The target is a lipocalin-like domain-containing protein from Flavobacterium.

Target sequence: MKHKFLALGLAGLFMTSCSSDDDNSNNVNMSLLTTKKWYYVSDRVNGETIPYEDHETCGKDYVEFTTTGTVSHVDVWNCNGNTPETETIPGTYNVTGKNIVINMAGFTLGANVKRLTSETLVLESQYDYDEDGTPETVTQTYTSQP

Starting binder sequence: MKVYVLPAKQLEELRSLVKPGESKVIEDPELIEKIEREIEEALEKGDYKGKEFFMIFIDGGKIKAKRKKPHILPALQ

This is the structural model for those sequences.
Amino acid sequence: MKHKFLALGLAGLFMTSCSSDDDNSNNVNMSLLTTKKWYYVSDRVNGETIPYEDHETCGKDYVEFTTTGTVSHVDVWNCNGNTPETETIPGTYNVTGKNIVINMAGFTLGANVKRLTSETLVLESQYDYDEDGTPETVTQTYTSQP
Amino acid sequence: MKVYVLPAKQLEELRSLVKPGESKVIEDPELIEKIEREIEEALEKGDYKGKEFFMIFIDGGKIKAKRKKPHILPALQ
């Protein structure tokens, strides 16, 4: 009985660990951030979800971070049959705690990494979306799944 | 090659040439001159707020422009 109970407990802990892709740390998991292509999914602002609608049939747009502090937006510009034609906007980034600062094409984005799992990246920033002079909270969702 | 990401509202000439979700290569020198002036004016304004953006690549006397459908690009801090 004692061994059966310990085995069940270990299985429970293992299952909890396997199912717990938890994003509760005080720091960004750099191995998750930098080893994936992060495909654009949607923005959310003022209670509305705005899907990313600029993917091409032959490939999707994504952002990719490197371990050396570079970031790239890769845009599938056109399809030549099933072959994607891409253009890349280069940039740099820096992570401090849960904050990320991205500089790209003259833009600077300061955001909080609200969620980072093996499949999902969510950035939260302040942006004056309705142009009334007061920033709104915007969340931008990405997936590592093509 | 020069790369710009600018709010579509600042780029009247490009909006007249390129519909949302479309891309275009512009080689007409007169149009290029007008578009480059619009880009310079937009950069001087420094207003990067908006819901719709152009991706613009300028290389060797050509402008490649893609008009992104509404999506929030990274905002300035």
């Amino acid at each position: 009985m004692k061994h059966k109970f310990l085995a069940l407990g270990l299985a429970g802990l293992f299952m909890t660990s396997c199912s717990s892709d938890d994003d509760n740390s005080n720091n960004v998991n750099m191995s998750l951030l930098t080893t994936k292509k992060w495909y654009y999914v949607s923005d959310r602002v003022n209670g509305e979800t705005i899907p990313y609608e600029d993917h091409e049939t032959c490939g999707k747009d994504y952002v990719e971070f490197t371990t050396t502090g570079t970031v790239s937006h890769v845009d599938v510009w056109n399809c030549n049959g099933n072959t994607p034609e891409t253009e890349t906007i280069p940039g740099t980034y820096n992570v401090t705690g849960k904050n990320i600062v991205i500089n790209m094409a003259g833009f600077t984005l300061g955001a909080n990494v609200k969620r980072l799992t093996s499949e999902t990246l969510v950035l939260e920033s302040q942006y004056d979306y309705d142009e009334d002079g007061t920033p709104e909270t915007v969340t931008q969702t990405y997936t590592s799944q093509p | 090659m020069k790369v710009y990401v600018l709010p579509a509202k600042q780029l009247e000439e490009l909006r007249s040439l390129v519909k949302p979700g479309e891309s275009k290569v512009i080689e007409d020198p007169e149009l290029i001159e007008k578009i480059e002036r619009e880009i310079e004016e937009a950069l001087e304004k420094g207003d990067y707020k908006g819901k719709e953006f152009f991706m613009i690549f300028i290389d060797g006397g050509k402008i490649k422009a893609k008009r992104k459908k509404p999506h929030i690009l990274p905002a300035l801090q």

All structures and effects on binding described here came from computational prediction, not laboratory measurement.

The first mutant was Pro70→Arg, in a binder loop where the proline only grazed the target's Ile50. With this substitution in place, the binder was predicted to outperform the starting design, and Arg70 was carried forward. The binder shifted on the target, and the arginine lay along target Ile50, Tyr52 and Glu53, forming a salt bridge with Glu53 and a hydrogen bond to the backbone of Pro51. Its own backbone bonded to Asp54. A long, positive side chain probably suited this acidic stretch, and unlike proline it brought a backbone NH.

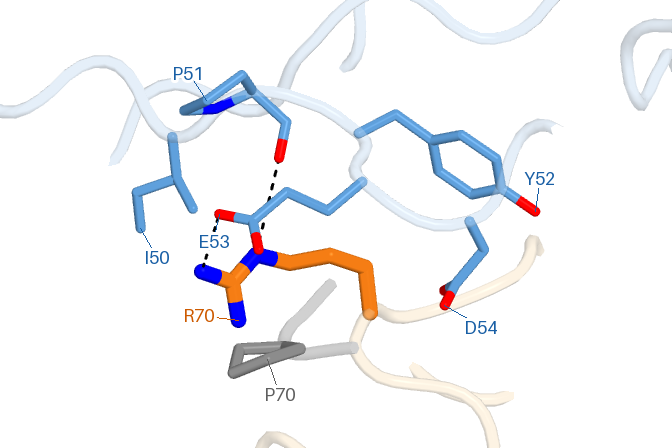
Pro70→Arg beside target Ile50, Pro51, Tyr52, Glu53 and Asp54, with the old side chain gray, the new one orange and target residues blue. Only one of the repeated predictions is pictured each time, with dashes for its possible hydrogen bonds; the text goes by what most predictions agree on, which may be fewer bonds.

Glu33→Tyr altered a residue in the binder's second helix that had no steady contact with the target. Carrying it, the binder was expected to bind like the best design so far, and Glu33 stayed. The tyrosine found no lasting partner either, which likely explained the indifference.

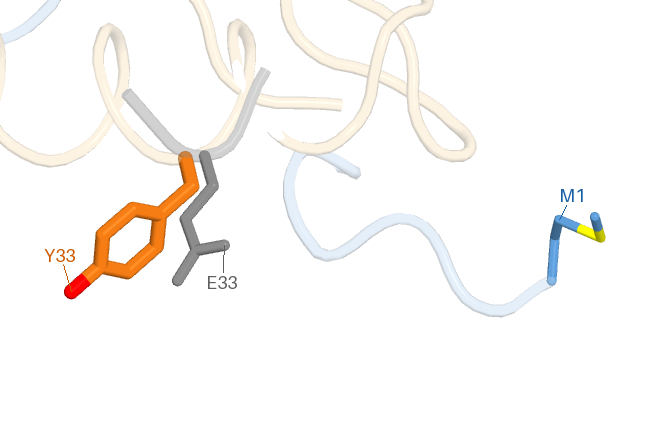
Glu33→Tyr, shown with target Met1.

Lys51→Tyr replaced a loop lysine that rested against target Tyr129. The variant was dropped, with weaker predicted binding. The new ring only brushed target Tyr127, Tyr129 and Glu131. A flexible lysine may have settled against Tyr129 more easily than a rigid ring could.

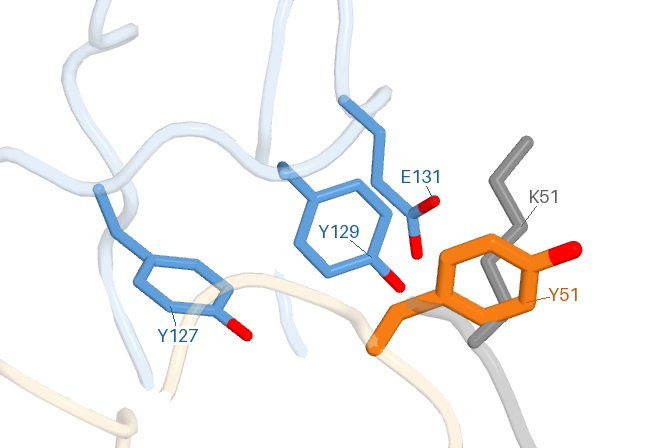
Lys51→Tyr near target Tyr127, Tyr129 and Glu131.

The next mutant combined Lys66→Tyr/Lys68→Tyr/Leu76→Tyr/Gln77→Trp. On the binder's fourth strand, Lys66 had formed salt bridges with target Glu56 and Asp75, and Lys68 with Asp61 and Asp75. In the tail, Leu76 had touched target Tyr127, and Gln77 had touched Thr108 and Leu109. Following these substitutions, the modelled complex was far less stable, and they were discarded. The binder could not be placed reliably, so its new contacts were unknown. Stripping positive charge from beside an acidic patch was a plausible cause, though the added bulk could also have contributed.

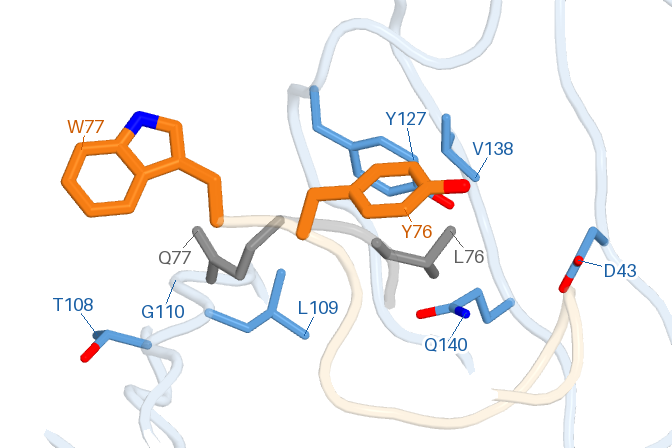
Leu76→Tyr and Gln77→Trp, shown with target Thr108, Leu109, Tyr127 and Gln140.

Leu43→Asp changed another residue of the second helix that lacked a steady target contact. The binder with this substitution was expected to bind about as avidly as the best design so far, and the leucine was retained. The aspartate also stayed out of the interface, where its charge apparently mattered little.

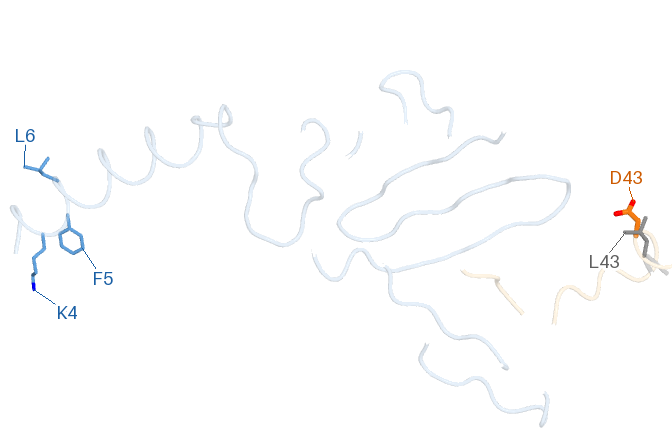
Leu43→Asp, shown with target Lys4, Phe5 and Leu6.

Phe57→Arg exchanged a ring on the binder's third strand that lay against target Trp77, Glu87 and Thr88. In silico, the variant's affinity declined relative to the best design so far, and it was set aside. Arg57 formed a salt bridge with Glu87 but gave up the ring's packing, while binder Lys66 lost its bridge to target Asp75. The new ion pair apparently did not repay those losses.

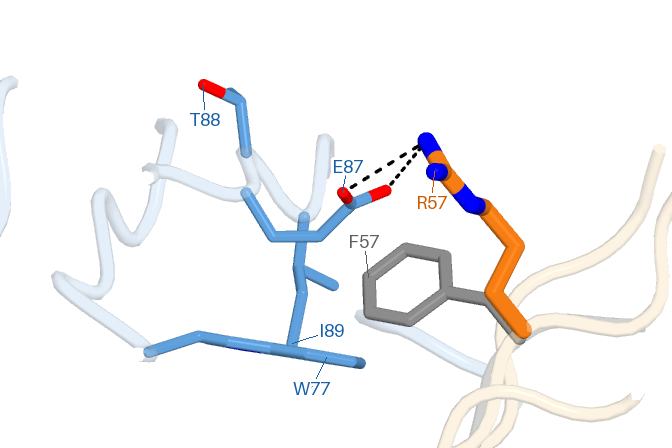
Phe57→Arg beside target Trp77, Glu87, Thr88 and Ile89.

On the same strand, Met55→Ile replaced a side chain that reached target His73, Asp75, Trp77 and Ile89. With isoleucine in place, the binder was predicted to outperform the best design so far and took over that role. Ile55 touched only Trp77 and Ile89. Branched at its beta carbon, isoleucine favors strands, and it may have preserved the useful hydrophobic contacts without crowding the polar His73 and Asp75.

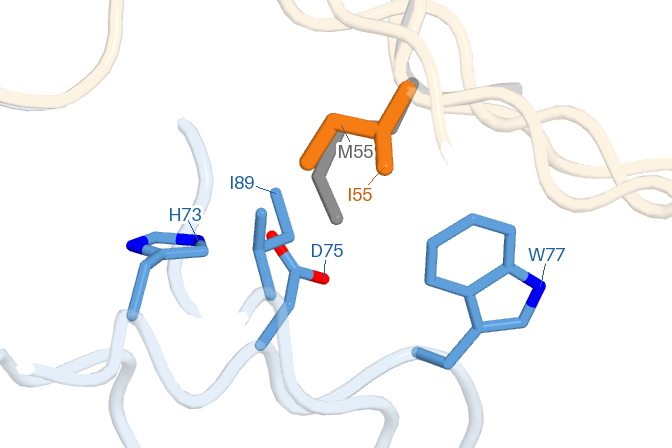
Met55→Ile beside target His73, Asp75, Trp77 and Ile89.

Lys64→Ala/Arg70→Ile/Leu73→Met/Pro74→Gly came next. Lys64 had paired with target Glu87, and Arg70 with Glu53. Leu73 had nestled against target Val63, Ile102 and Met104, and Pro74 against Leu109, Ala111 and Leu123. Carrying these substitutions, the binder was predicted to bind far worse than the best design so far, and none was kept. Both salt bridges vanished. Ala64 touched target Trp77, Ile70 moved to Tyr127 and Tyr129, Met73 retained only Met104, and Gly74 scarcely reached Gln140. The loss of charge pairing and hydrophobic packing together probably did the damage, but the blame could not be divided.

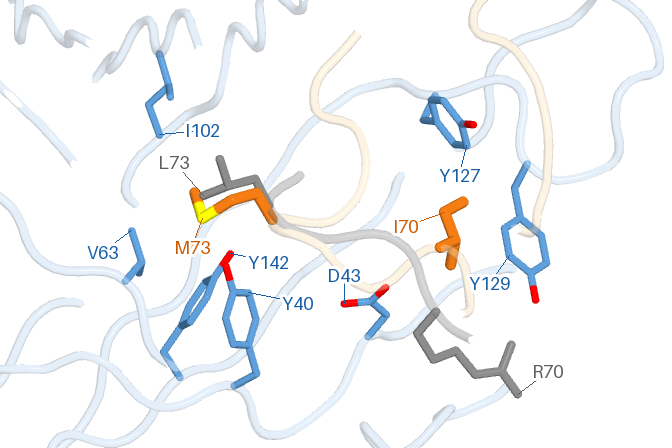
Arg70→Ile and Leu73→Met, shown with target Tyr40, Val63, Ile102, Tyr127 and Tyr129.

Val3→Leu enlarged a residue on the binder's first strand that touched target Ile89. The variant brought no predicted gain or loss, so valine remained. Leucine met the same Ile89, suggesting that either aliphatic side chain could serve.

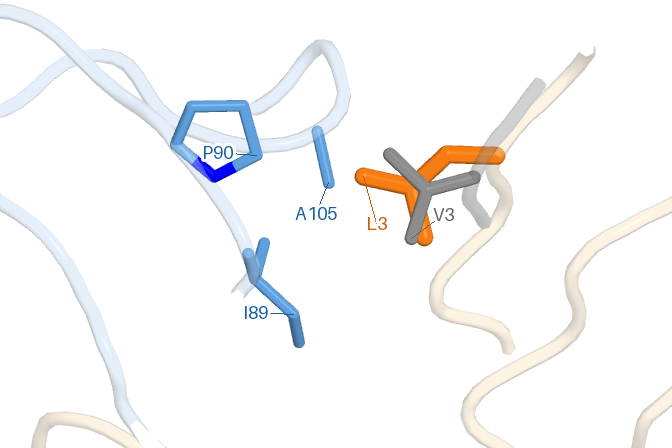
Val3→Leu near target Ile89, Pro90 and Ala105.

Lys69→Arg/His71→Arg/Pro74→Ala/Leu76→Pro remodelled the binder's tail. Lys69 had touched target Glu53 and bonded through its backbone to Asp54, while His71 had hydrogen-bonded to Asp43 and touched Tyr129. Pro74 had lain against target Leu109, Ala111 and Leu123, and Leu76 against Phe107. Following these substitutions, the modelled complex was more stable, and the mutant became the best design so far. Arg69 kept the backbone bond and added a salt bridge with target Asp54, and Arg71 lay against Tyr127 and hydrogen-bonded to it. Ala74 met Met104, and Pro76 stayed on Phe107. The arginines plausibly suited their acidic and aromatic partners, but the gain could be credited only to the set.

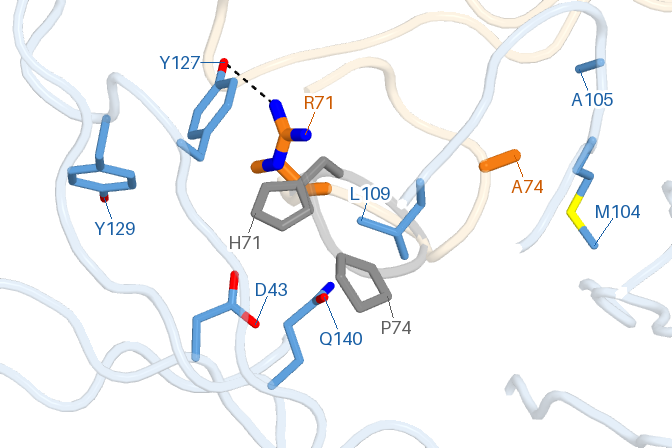
His71→Arg and Pro74→Ala, shown with target Asp43, Met104, Leu109, Tyr127 and Tyr129.

In Lys51→Val/Phe53→Met/Phe57→Tyr/Arg71→Met, the outgoing Lys51 had touched target Tyr129, and Phe57 had touched Trp77 and Glu87. Phe53 had only skimmed target Tyr127, to which Arg71 was hydrogen-bonded. The binder with these substitutions was expected to bind less avidly than the best design so far and was not adopted. Val51, Met53 and Tyr57 kept their predecessors' partners, whereas Met71 lay against target Tyr127, Tyr129 and Gln140 without the hydrogen bond. Losing that bond, or positive charge near an acidic target, might have been responsible, though no substitution was tested alone.

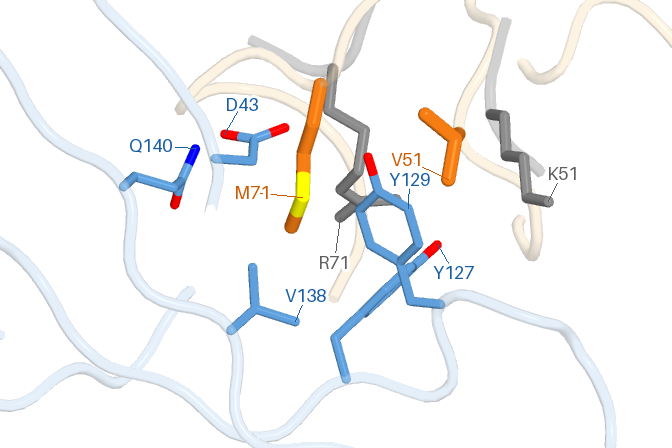
Lys51→Val and Arg71→Met, shown with target Tyr127, Tyr129, Val138 and Gln140.

Ile72→Ala shortened a tail residue lodged against target Tyr40 and His73. In silico, affinity fell below that of the best design so far, and isoleucine was retained. Alanine reached only Tyr40, and binder Arg70 lost its contacts with target Pro51 and Tyr52. A methyl group was probably too small to fill the site and steady the loop.

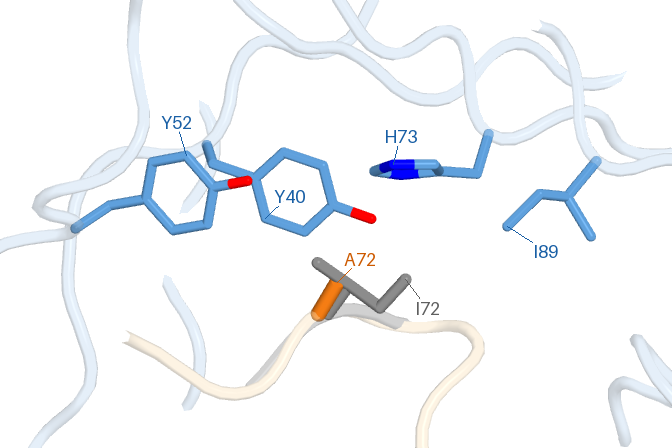
Ile72→Ala among target Tyr40, Tyr52, His73 and Ile89.

Another mutant joined Tyr48→Trp/Lys66→Glu/Ala74→Val/Pro76→Lys. Tyr48 and Pro76 had touched target Phe107, and Ala74 had touched Met104. Lys66 had bridged to target Glu56 and Asp75 and bonded to the backbone of Val76 and Trp77. With these substitutions in place, the binder was predicted to underperform the best design so far, and they were abandoned. Trp48, Val74 and Lys76 kept the same partners, but Glu66 lost the lysine's bonds and brought negative charge close to Glu56 and Asp75. Repulsion was the likeliest explanation, although it was not isolated.

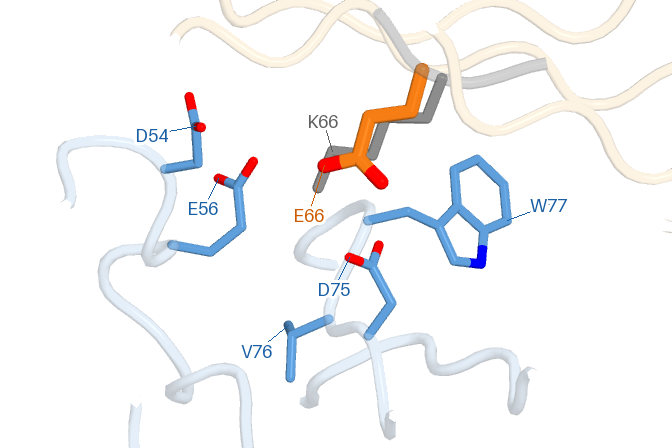
Lys66→Glu beside target Asp54, Glu56, Asp75, Val76 and Trp77.

Lys68→Gln neutralized a strand residue that hydrogen-bonded to target Tyr52, touched Asp54 and formed salt bridges with Asp61 and Asp75. Carrying it, the binder was expected to bind much like the best design so far, and lysine stayed. Glutamine lost the bridges but hydrogen-bonded to Tyr52 and Asp54. A neutral hydrogen-bond donor could apparently stand in for the charge here.

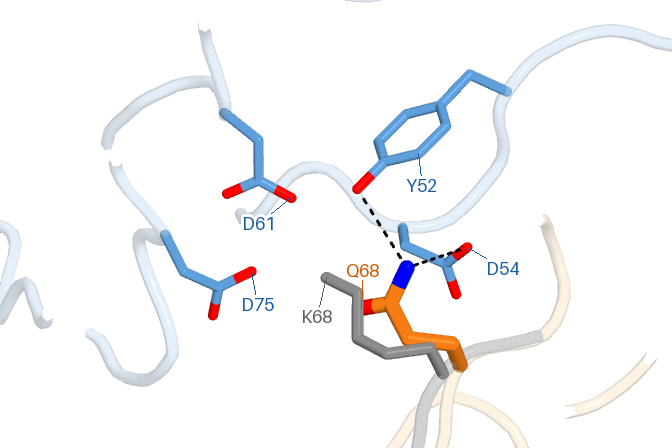
Lys68→Gln beside target Tyr52, Asp54, Asp61 and Asp75.

Ile55→Phe put a ring where isoleucine had touched target Trp77 and Ile89. The variant was predicted to bind worse and was dropped. Phe55 kept Ile89 but left Trp77 for His73 and Asp75, and binder Lys66 lost its salt bridge with that aspartate. Methionine had also reached His73 and Asp75, so both comparisons suggested that a compact side chain clear of this polar pair fitted best.

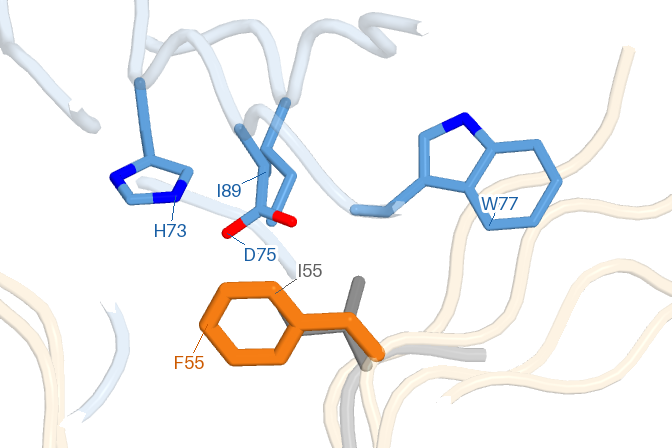
Ile55→Phe beside target His73, Asp75, Trp77 and Ile89.

Phe53→Leu changed a third-strand residue that made only glancing contact with target Tyr127. Following the substitution, the modelled complex was about equally stable, and phenylalanine was kept. Leucine had no steady target contact, implying that the ring had added little to binding.

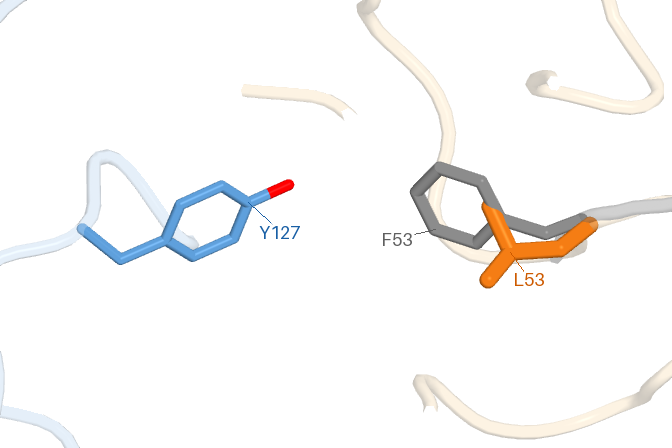
Phe53→Leu near target Tyr127.

Arg70→Trp replaced the arginine that ran along target Ile50, Tyr52 and Glu53 and bonded to Pro51. The binder with tryptophan was expected to bind less avidly than the best design so far, so arginine remained. Trp70 hydrogen-bonded to target Asp43, touched Ile50 and Tyr129, and preserved the backbone bond to Asp54, but lost the Glu53 salt bridge and the Pro51 bond. Arginine's advantage therefore seemed to rest on its side chain, beyond merely supplying the NH that proline lacked.

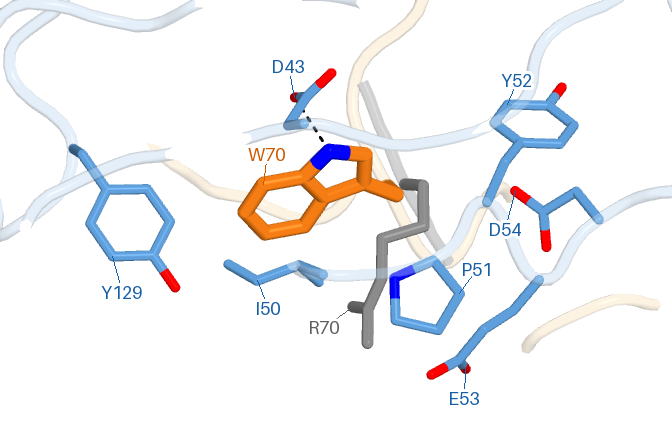
Arg70→Trp, shown with target Asp43, Ile50, Pro51, Tyr52, Glu53, Asp54 and Tyr129.

Ile72→Tyr enlarged the residue seated against target Tyr40 and His73. In silico, the variant's affinity declined relative to the best design so far, and it was rejected. Tyrosine kept both partners and added Ile89 and Met104, so its own contacts did not explain the decline. As with alanine, however, binder Arg70 lost its bond to target Pro51, hinting that a mid-sized residue positioned the loop best.

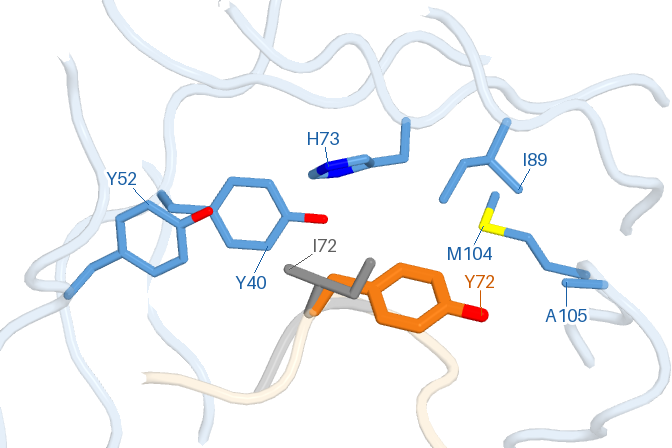
Ile72→Tyr among target Tyr40, Tyr52, His73, Ile89 and Met104.

Gly50→Phe added a side chain to a loop residue whose backbone hydrogen-bonded to target Tyr127. With phenylalanine in place, the binder was predicted to underperform the best design so far, and glycine stayed. The ring reached target Phe107, but the backbone bond disappeared, as did the contacts of binder Lys51 with target Tyr129 and binder Lys9 with target Glu131. Glycine probably allowed a loop shape that a bulky residue could not adopt.

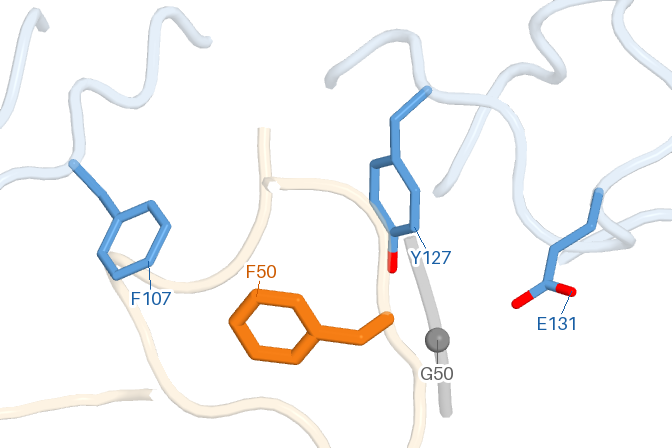
Gly50→Phe near target Phe107, Tyr127 and Glu131.

The best design overall carried Met55→Ile/Lys69→Arg/Pro70→Arg/His71→Arg/Pro74→Ala/Leu76→Pro. It was predicted to bind far better than the starting design, with a confidently modelled interface.

Final binder sequence: MKVYVLPAKQLEELRSLVKPGESKVIEDPELIEKIEREIEEALEKGDYKGKEFFIIFIDGGKIKAKRKRRRILAAPQ

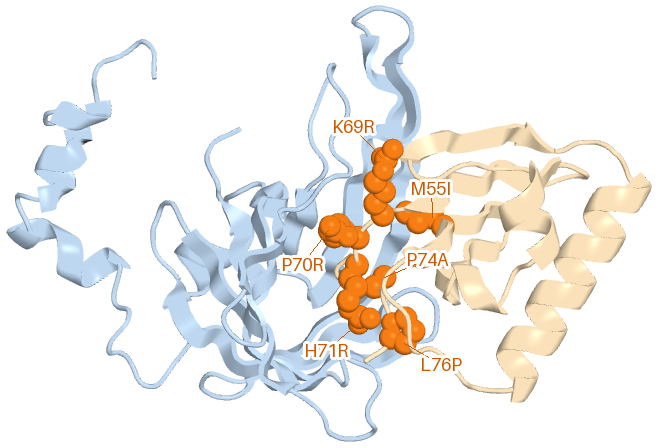
The whole final complex, with the target pale blue, the binder pale orange and side chains that differ from the start as orange spheres.

Against this target, the predictions favored positive and hydrogen-bonding side chains facing the acidic surface formed by Glu53, Asp54, Glu56, Asp61 and Asp75. The clearest case was arginine at binder position 70. Lys66 also appeared important, though it was changed only alongside other residues, while position 68 accepted either lysine or glutamine. Arg69 and Arg71, facing target Asp54 and Tyr127, were favored as a group with Ala74 and Pro76.

At the hydrophobic contacts, the predictions favored fit over bulk: a compact isoleucine at binder position 55 against target Trp77 and Ile89, phenylalanine at 57 against Trp77, and a mid-sized isoleucine at 72 against Tyr40 and His73. Binder Leu73, against target Val63, Ile102 and Leu109, also seemed worth preserving, as did the flexible Gly50 and Lys51 beside target Tyr127 and Tyr129. Binder positions 3, 33, 43 and 53 tolerated the changes tried. The predictions argued against negative charge near the acidic patch, against trading the packing of Phe57 for a salt bridge, and against new aromatic rings at binder positions 50, 51, 55, 70 and 72.